# Tuning a minibinder against an Acetitomaculum ruminis phosphatase

The target is a protein-tyrosine phosphatase from Acetitomaculum ruminis, or possibly one domain of it: MKTYGTLSQNTLKNKKSMGKIEILAMEKEEKMMDEIKNIIFVCNNGNCRSQIAAGIFNKKAAQMNLDIRALSRGIVVLFEEPLNQKAEAVMLANGIDTSGLKSQQLKNEEFSKDVLVLVMERKQKEVILSDYDNAQNVFVFSEYNGKSGDIVQPYGKTLTVYDNCYKMIQEQIDCLLEKWRTDNARN

The starting design is a 63-residue minibinder: MDLSKMSKEELREMLFELQEDLIEVKKEIKKNKKYSGEIYKKKIKEILEIFLEIDKVEEELKK

Predicted structure:
């Protein structure tokens, strides 16, 4: 009778559980990165921060030949509106094409397994998780990059505040792209 | 010009003129959107300078 095999079986089960969890976590992360085809940047109104983020990303992704496209959305968009004038000015000053850009409401149908949703503020993530039944792959932009803090809206402020907001978003975009380059180099 | 010595009416007139200047520069950029290089950069710089002045006038109006 092998009553001591019970202890050995418990030890083996624990090792298998831990190893399986670690393997599944690694596979999940790799599949998410490999399966991402679109990024949706989200801010409140969809006419400033998320437009800046999508513009910077798409310009840099094109330069890097990445087959990922970024979109801009808002969570409070009653009517399609043009870009905020100061946001547009800062984007143009940095060589971003602003033609035809206007605010669009984030829709429940836009969530999917191959879409990464990056919000400017933690509160926006909370609203999305509360109000959108299909919400998935929703992260605070800075936290996705392993950092912390909100990208605060510049609305109603000076041009200098808008320029600083642009620079903060550009830094986060650079972090995102470096993270993906590093992950791809390992694979 | 010292904005702190202007009346609110004078500041509002100045703001209106700056907004008209902004409209004209934007219209010129729209007509020449395919141009690149120094002319385009100078026009973008003009827009930024107009916004900086608008910011100063609006700040003074809040006092």
């Amino acid at each position: 009778m092998k009553t001591y095999g019970t202890l050995s079986q418990n030890t083996l089960k624990n090792k298998k559980s831990m190893g399986k969890i670690e393997i599944l976590a690694m596979e999940k992360e790799e599949k998410m990165m490999d399966e991402i085809k679109n990024i949706i940047f989200v801010c409140n109104n969809g006419n400033c921060r998320s437009q800046i983020a999508a513009g910077i990303f798409n310009k840099k992704a094109a330069q890097m030949n990445l087959d990922i496209r970024a979109l801009s959305r808002g969570i409070v968009v009653l009517f399609e509106e043009p870009l905020n004038q100061k946001a547009e000015a800062v984007m143009l000053a940095n060589g971003i094409d602003t033609s035809g850009l206007k605010s669009q409401q984030l829709k429940n149908e836009e969530f999917s397994k191959d879409v990464l949703v990056l919000v400017m503020e933690r509160k926006q993530k909370e609203v999305i998780l509360s109000d959108y039944d299909n919400a998935q792959n929703v992260f605070v932009f800075s936290e996705y990059n392993g950092k912390s803090g909100d990208i605060v809206q510049p609305y109603g402020k000076t041009l200098t505040v808008y320029d600083n907001c642009y620079k903060m978003i550009q830094e986060q975009i650079d972090c995102l792209l470096e993270k993906w380059r590093t992950d791809n180099a390992r694979n | 010009m010292d904005l702190s010595k202007m009346s609110k009416e004078e500041l509002r007139e100045m703001l209106f003129e700056l907004q008209e200047d902004l409209i004209e520069v934007k219209k010129e950029i729209k007509k020449n959107k395919k141009y690149s290089g120094e002319i385009y950069k100078k026009k973008i710089k003009e827009i930024l300078e107009i916004f900086l002045e608008i910011d100063k006038v609006e700040e003074e109006l809040k006092k």

The site on the target combines a helical stretch (Gln85, Lys86, Ala89, Leu92 and Ala93), the neighboring loop from Ile96 to Ser99, and a separate segment made of Thr158, Leu159 and Thr160. The starting binder meets it with its second helix, presenting Ile44, Leu48, Phe51, Leu52 and Asp55.

All structures and binding effects here are computational predictions, with no experimental measurements behind them. Each trial is built on, and compared with, the best design so far, called the parent sequence.

## Trial 1: K33A/F51I

Upon K33A/F51I, the complex is predicted to form less readily. In the parent sequence, Phe51 on helix 2 rests against the target's Gln85, Lys86, Ala89 and Leu159, while Lys33 on helix 1 has no lasting contact. The variant cannot be placed reliably on the target. Losing the broad aromatic ring is a plausible cause, but the substitutions are not tested apart. Neither is kept.

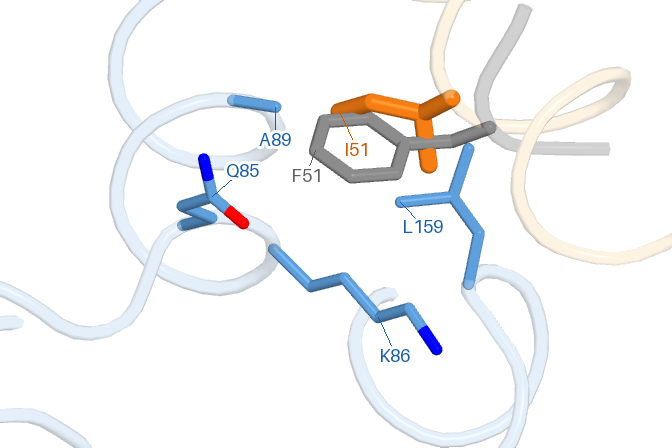
F51I beside the target's Gln85, Lys86, Ala89 and Leu159, with the old side chain in gray, the new one in orange and target residues in blue. These views use one predicted model apiece and draw its polar contacts as dashes; the discussion ignores those that don't recur across predictions.

## Trial 2: Y40F

The Y40F variant is a keeper, predicted to bind the target better. This helix 2 position only grazes the target's Leu92, with either ring. Removing the hydroxyl may suit that hydrophobic neighbor, though the contacts show no clear change.

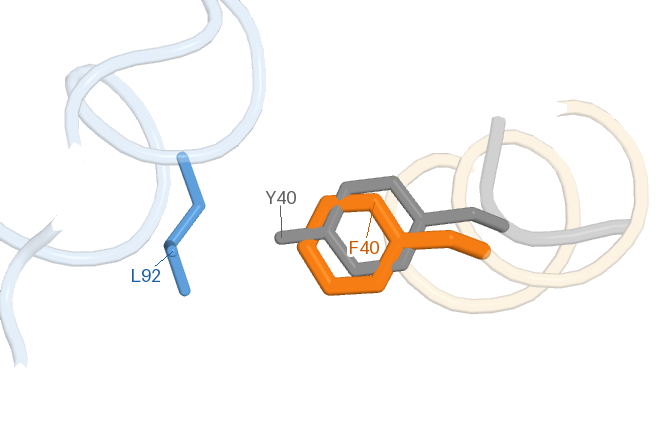
Y40F next to the target's Leu92.

## Trial 3: I44V

The I44V variant's modelled engagement with the target likely intensifies, and Val44 joins the parent sequence. Valine is one carbon smaller than isoleucine yet still covers the target's Leu92 and Ala93. Elsewhere, the binder's Tyr35 gains contact with the target's Asp97. The shorter side chain may let helix 2 settle more comfortably.

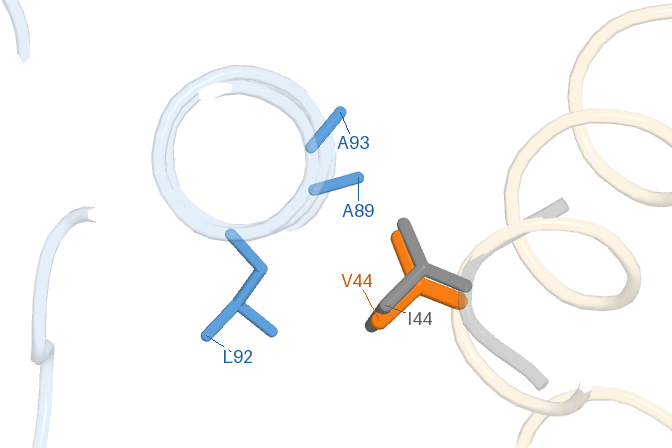
I44V with the target's Ala89, Leu92 and Ala93.

## Trial 4: D55Q

Incorporating D55Q is expected to reduce affinity sharply, so Asp55 stays. This helix 2 aspartate forms a salt bridge with the target's Lys86, lies against Thr158 and hydrogen bonds to the backbone of Leu159. Glutamine can hydrogen bond too, but it is longer and uncharged, and the variant finds no dependable binding position. That suggests polarity alone is not enough.

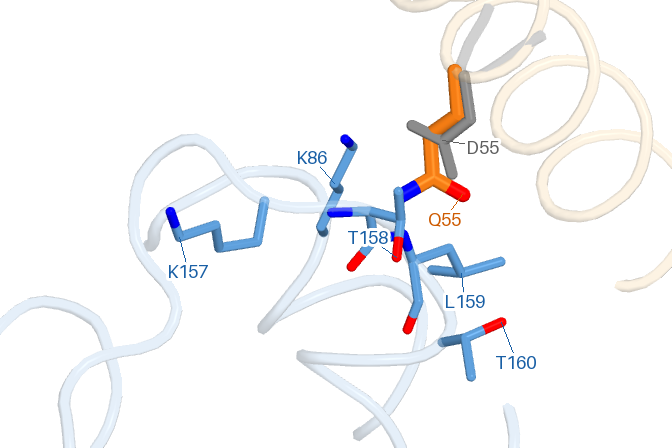
D55Q overlaid on the parent sequence's pose, near the target's Lys86 and Lys157 through Thr160.

## Trial 5: V44F

Under V44F, predicted affinity for the target goes down steeply. Valine fits against the target's Leu92 and Ala93, whereas phenylalanine leaves the binder's placement uncertain. With valine ahead of isoleucine and phenylalanine far behind, the likely explanation is limited room. Val44 is retained.

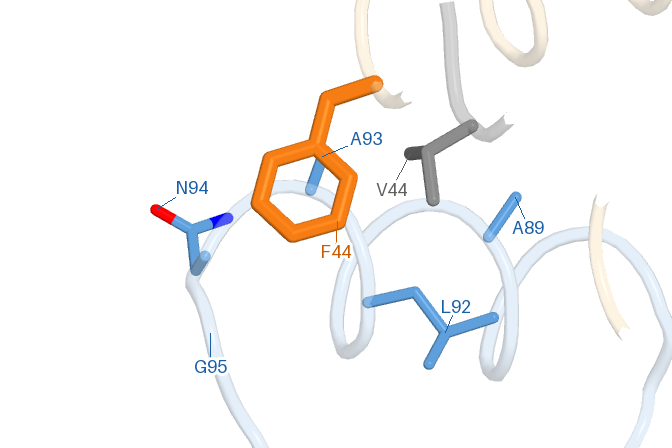
V44F with the target's Ala89 and Leu92 through Gly95.

## Trial 6: K26Q/K30A

Under K26Q/K30A, the computed affinity of this binder moves upward, and both helix 1 substitutions carry forward. Lys26 hydrogen bonds to the target's Gln85, which Gln26 merely brushes. Position 30 has no persistent contact either way, and the binder's Tyr35 loses its contact with the target's Asp97. These changes do not explain the gain. Less positive charge or alanine's preference for helices might contribute.

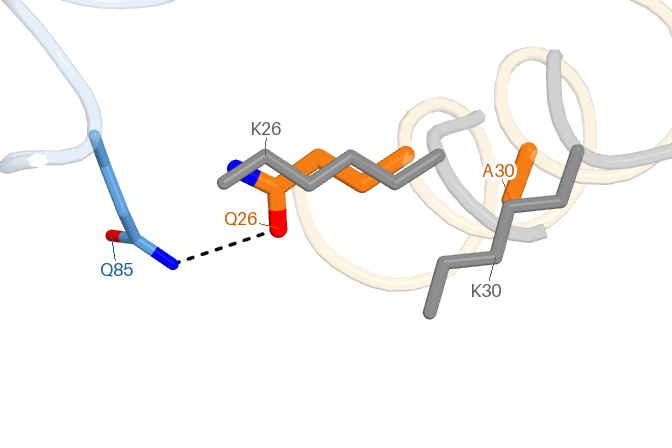
K26Q/K30A with the target's Gln85.

## Trial 7: Q19N/N32W

Upon Q19N/N32W, the complex is predicted to form far less readily, and the pair is discarded. Both positions are on helix 1, and neither holds a contact with the target before or after. The contacts therefore offer no reason for the loss, and this trial cannot assign it to either substitution.

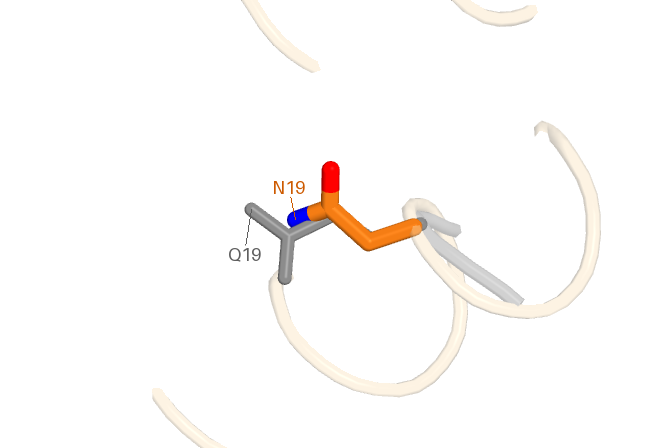
Q19N, with no target residue close enough to draw.

## Trial 8: D55M

The D55M variant is one to drop, with much weaker predicted binding. Methionine cannot reproduce aspartate's salt bridge to the target's Lys86 or its hydrogen bond to the Leu159 backbone. The binder shifts, and Met55 lies against the target's Asp163 instead.

In this pose, the binder's Leu22 and Gln26 reach the target's Ala89, and Gln26 hydrogen bonds to the backbone of Gln85. Meanwhile Val44 leaves the target's Leu92 and Ala93, and Leu48 leaves Ala89. Asp55 appears to help hold the whole helix in register.

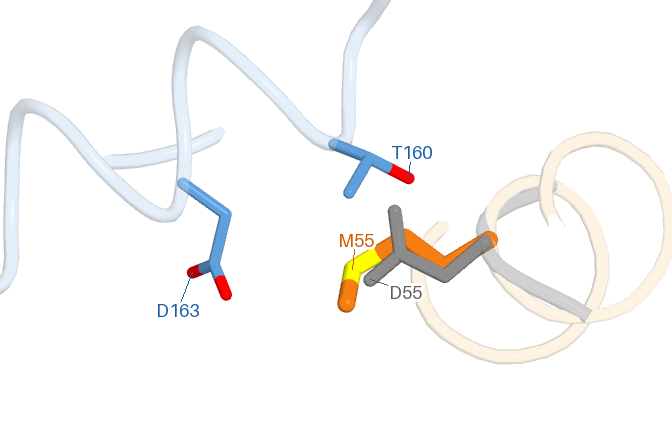
D55M near the target's Thr160 and Asp163, with the old binder overlaid on the new pose.

## Trial 9: D55L

The D55L variant's modelled engagement with the target likely fades a great deal, and no trustworthy pose emerges. Leucine resembles aspartate in its branching, but has neither a charge for the target's Lys86 nor oxygens for the Leu159 backbone. A similar shape seems insufficient, and Asp55 remains.

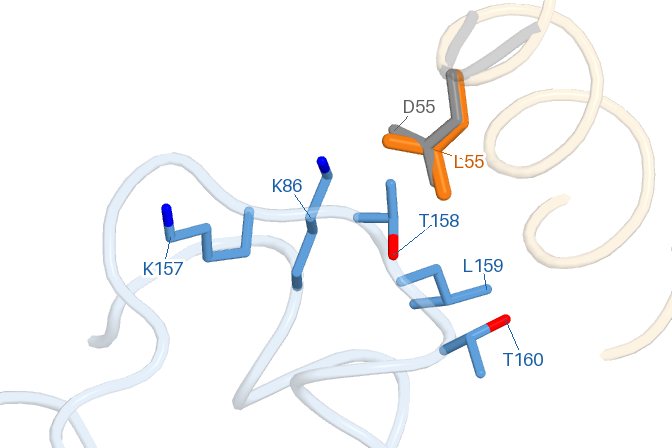
D55L overlaid on the parent sequence's pose, near the target's Lys86 and Lys157 through Thr160.

## Trial 10: M14K/K33Q

Incorporating M14K/K33Q is expected to leave affinity about the same, so the parent sequence stands. Position 14 on helix 1 has no regular contact as methionine or lysine. Lys33 by now hydrogen bonds to the target's Thr98, and Gln33 loses that bond. Either the bond matters little or the two substitutions offset each other.

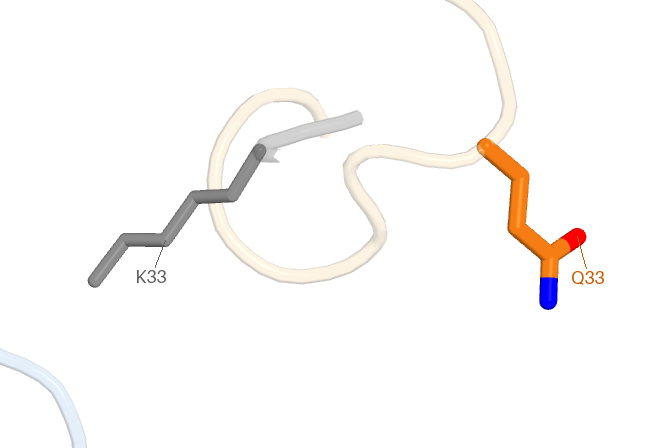
K33Q with the old binder overlaid on the new pose, and no target residue close enough to draw.

## Trial 11: M1E

Under M1E, predicted affinity for the target holds roughly steady. The binder's first residue sits in a terminal loop and makes no sustained contact in either form, which may be why the added charge matters so little. The substitution is not adopted.

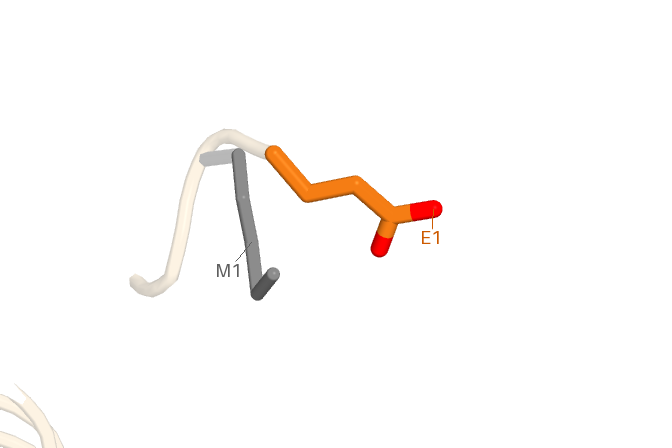
M1E, with no target residue close enough to draw.

## Trial 12: E59H

Under E59H, the computed affinity of this binder moves downward, so Glu59 stays. The position lies one helical turn beyond Asp55, and neither side chain contacts the target consistently. Losing a negative charge could matter at longer range, but the contacts leave the result unexplained.

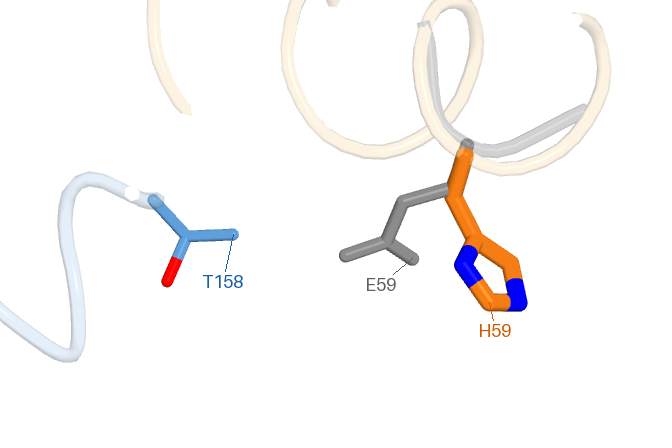
E59H near the target's Thr158.

## Trial 13: Q19N/I29V/K33Q

Upon Q19N/I29V/K33Q, the complex is predicted to form more readily, and all three helix 1 substitutions are kept. Position 19 still has no steady contact, and Val29 skims the target's Leu92 as Ile29 does. Where Lys33 hydrogen bonds only to the target's Thr98, Gln33 bonds to Asp97, Thr98 and Ser99. Its amide can both donate and accept hydrogen bonds, which suits a polar loop.

Still, K33Q makes no such bonds in trial 10, so it may depend on its companions and cannot take sole credit. The tolerance of Q19N here also hints that N32W is the liability in trial 7.

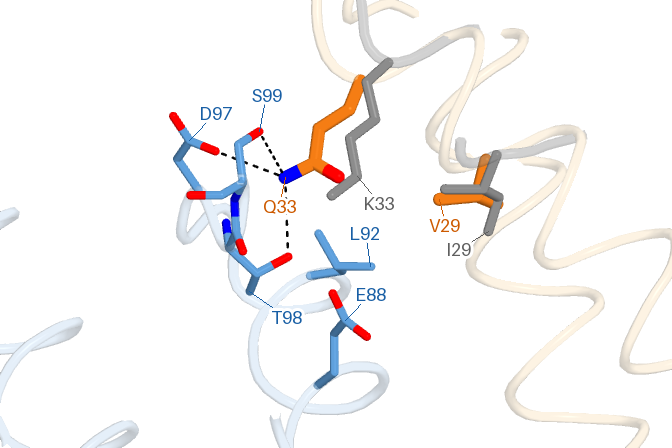
K33Q and I29V with the target's Glu88, Leu92, Asp97, Thr98 and Ser99.

## Trial 14: I50T

The I50T variant is a drop, predicted to bind the target worse. Position 50 on helix 2 has no stable target contact with either residue, so the contacts give no explanation. Threonine is more polar and less suited to helices than isoleucine, and may weaken the binder's own structure beside Phe51.

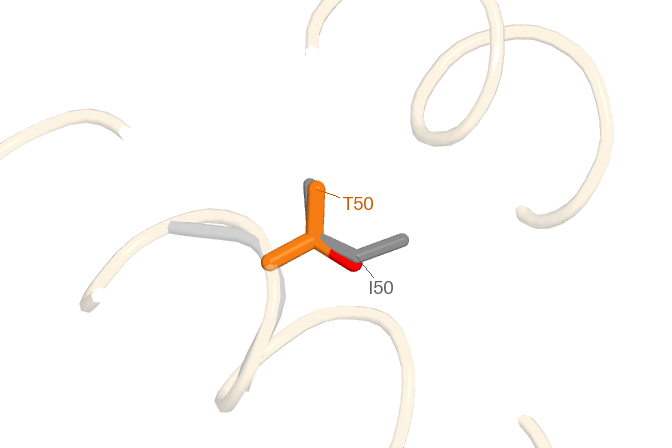
I50T, with no target residue close enough to draw.

## Trial 15: S36G/L48V

The S36G/L48V variant's modelled engagement with the target likely intensifies, making it the new parent sequence. Loop position 36 stays out of regular contact. On helix 2, Leu48 touches the target's Ala89 and Leu159, while Val48 keeps only Leu159. In exchange, the binder's Phe40 now sits firmly against the target's Leu92, and Gln33 gains a hydrogen bond to the Thr98 backbone. A smaller side chain, a more flexible loop or both may allow this adjustment.

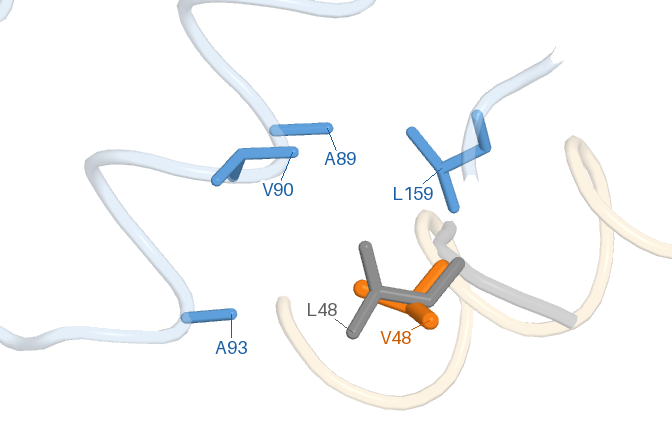
L48V with the target's Ala89, Val90, Ala93 and Leu159.

## Trial 16: D55H

Incorporating D55H is expected to reduce affinity severely, and it is rejected. The variant has no convincing pose. Histidine is bulkier than aspartate and offers no negative charge to the target's Lys86, so it probably cannot maintain the contacts there or at Thr158 and Leu159.

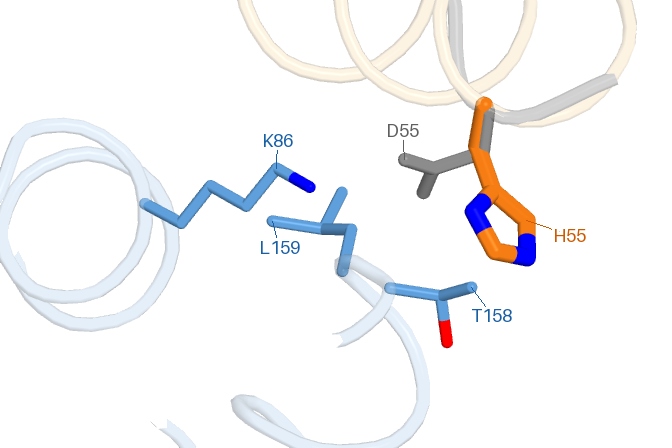
D55H overlaid on the parent sequence's pose, near the target's Lys86, Thr158 and Leu159.

## Trial 17: D55S

Under D55S, predicted affinity for the target goes down sharply, and Asp55 is kept. Serine is small and polar, yet the binder again lacks a reliable placement. Excess bulk therefore cannot explain every loss here. All the replacements tried remove the carboxylate that links the target's Lys86 and Leu159 backbone, which is the likeliest common cause.

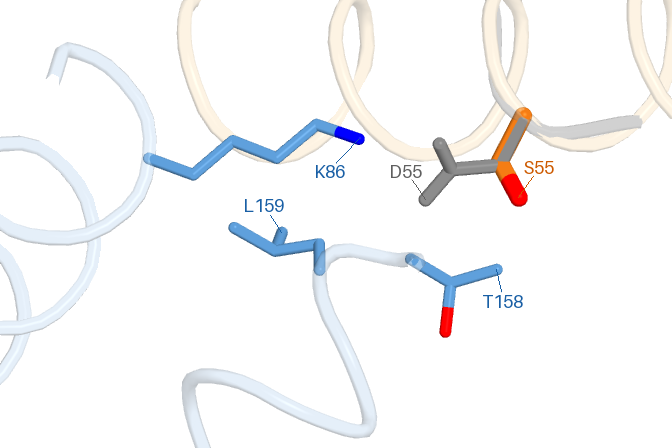
D55S overlaid on the parent sequence's pose, near the target's Lys86, Thr158 and Leu159.

## The final design

The best design overall comes from trial 15 and carries Q19N/K26Q/I29V/K30A/K33Q/S36G/Y40F/I44V/L48V. It is predicted to bind far better than the start, with a confidently modelled interface.

Its sequence is: MDLSKMSKEELREMLFELNEDLIEVQKEVAKNQKYGGEIFKKKVKEIVEIFLEIDKVEEELKK

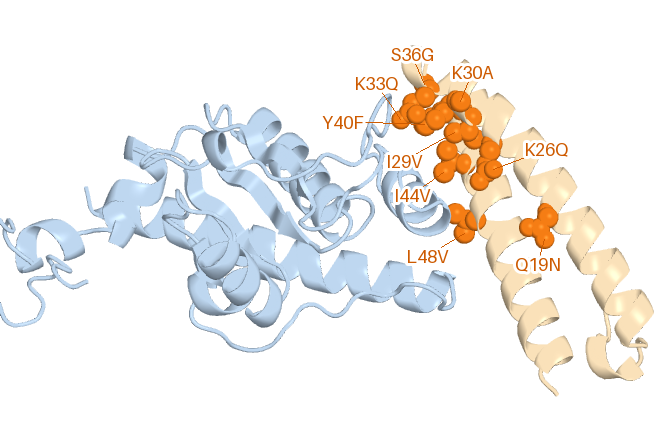
The final complex, with the target in pale blue, the binder in pale orange and side chains that differ from the start as orange spheres.

## What this target wants from a binder

The predictions favor a hydrophobic helical face with a polar anchor at each end. The clearest preference is for aspartate at binder position 55, pairing with the target's Lys86 and hydrogen bonding to the Leu159 backbone. At the other end, Gln33 bonds to the target's Thr98, although its benefit is seen only alongside other substitutions.

Between them, the favored design places Phe40 on the target's Leu92, a compact Val44 on Leu92 and Ala93, and Val48 and Leu52 on Leu159. The ring of Phe51 spans the target's Gln85, Lys86, Ala89 and Leu159. Val48 and Phe51 are supported only by paired trials, and Leu52 is never varied.

Above all, the predictions argue against replacing Asp55 with an uncharged residue or crowding position 44. They also disfavor I50T, E59H and Q19N/N32W, so even positions without steady target contacts deserve care.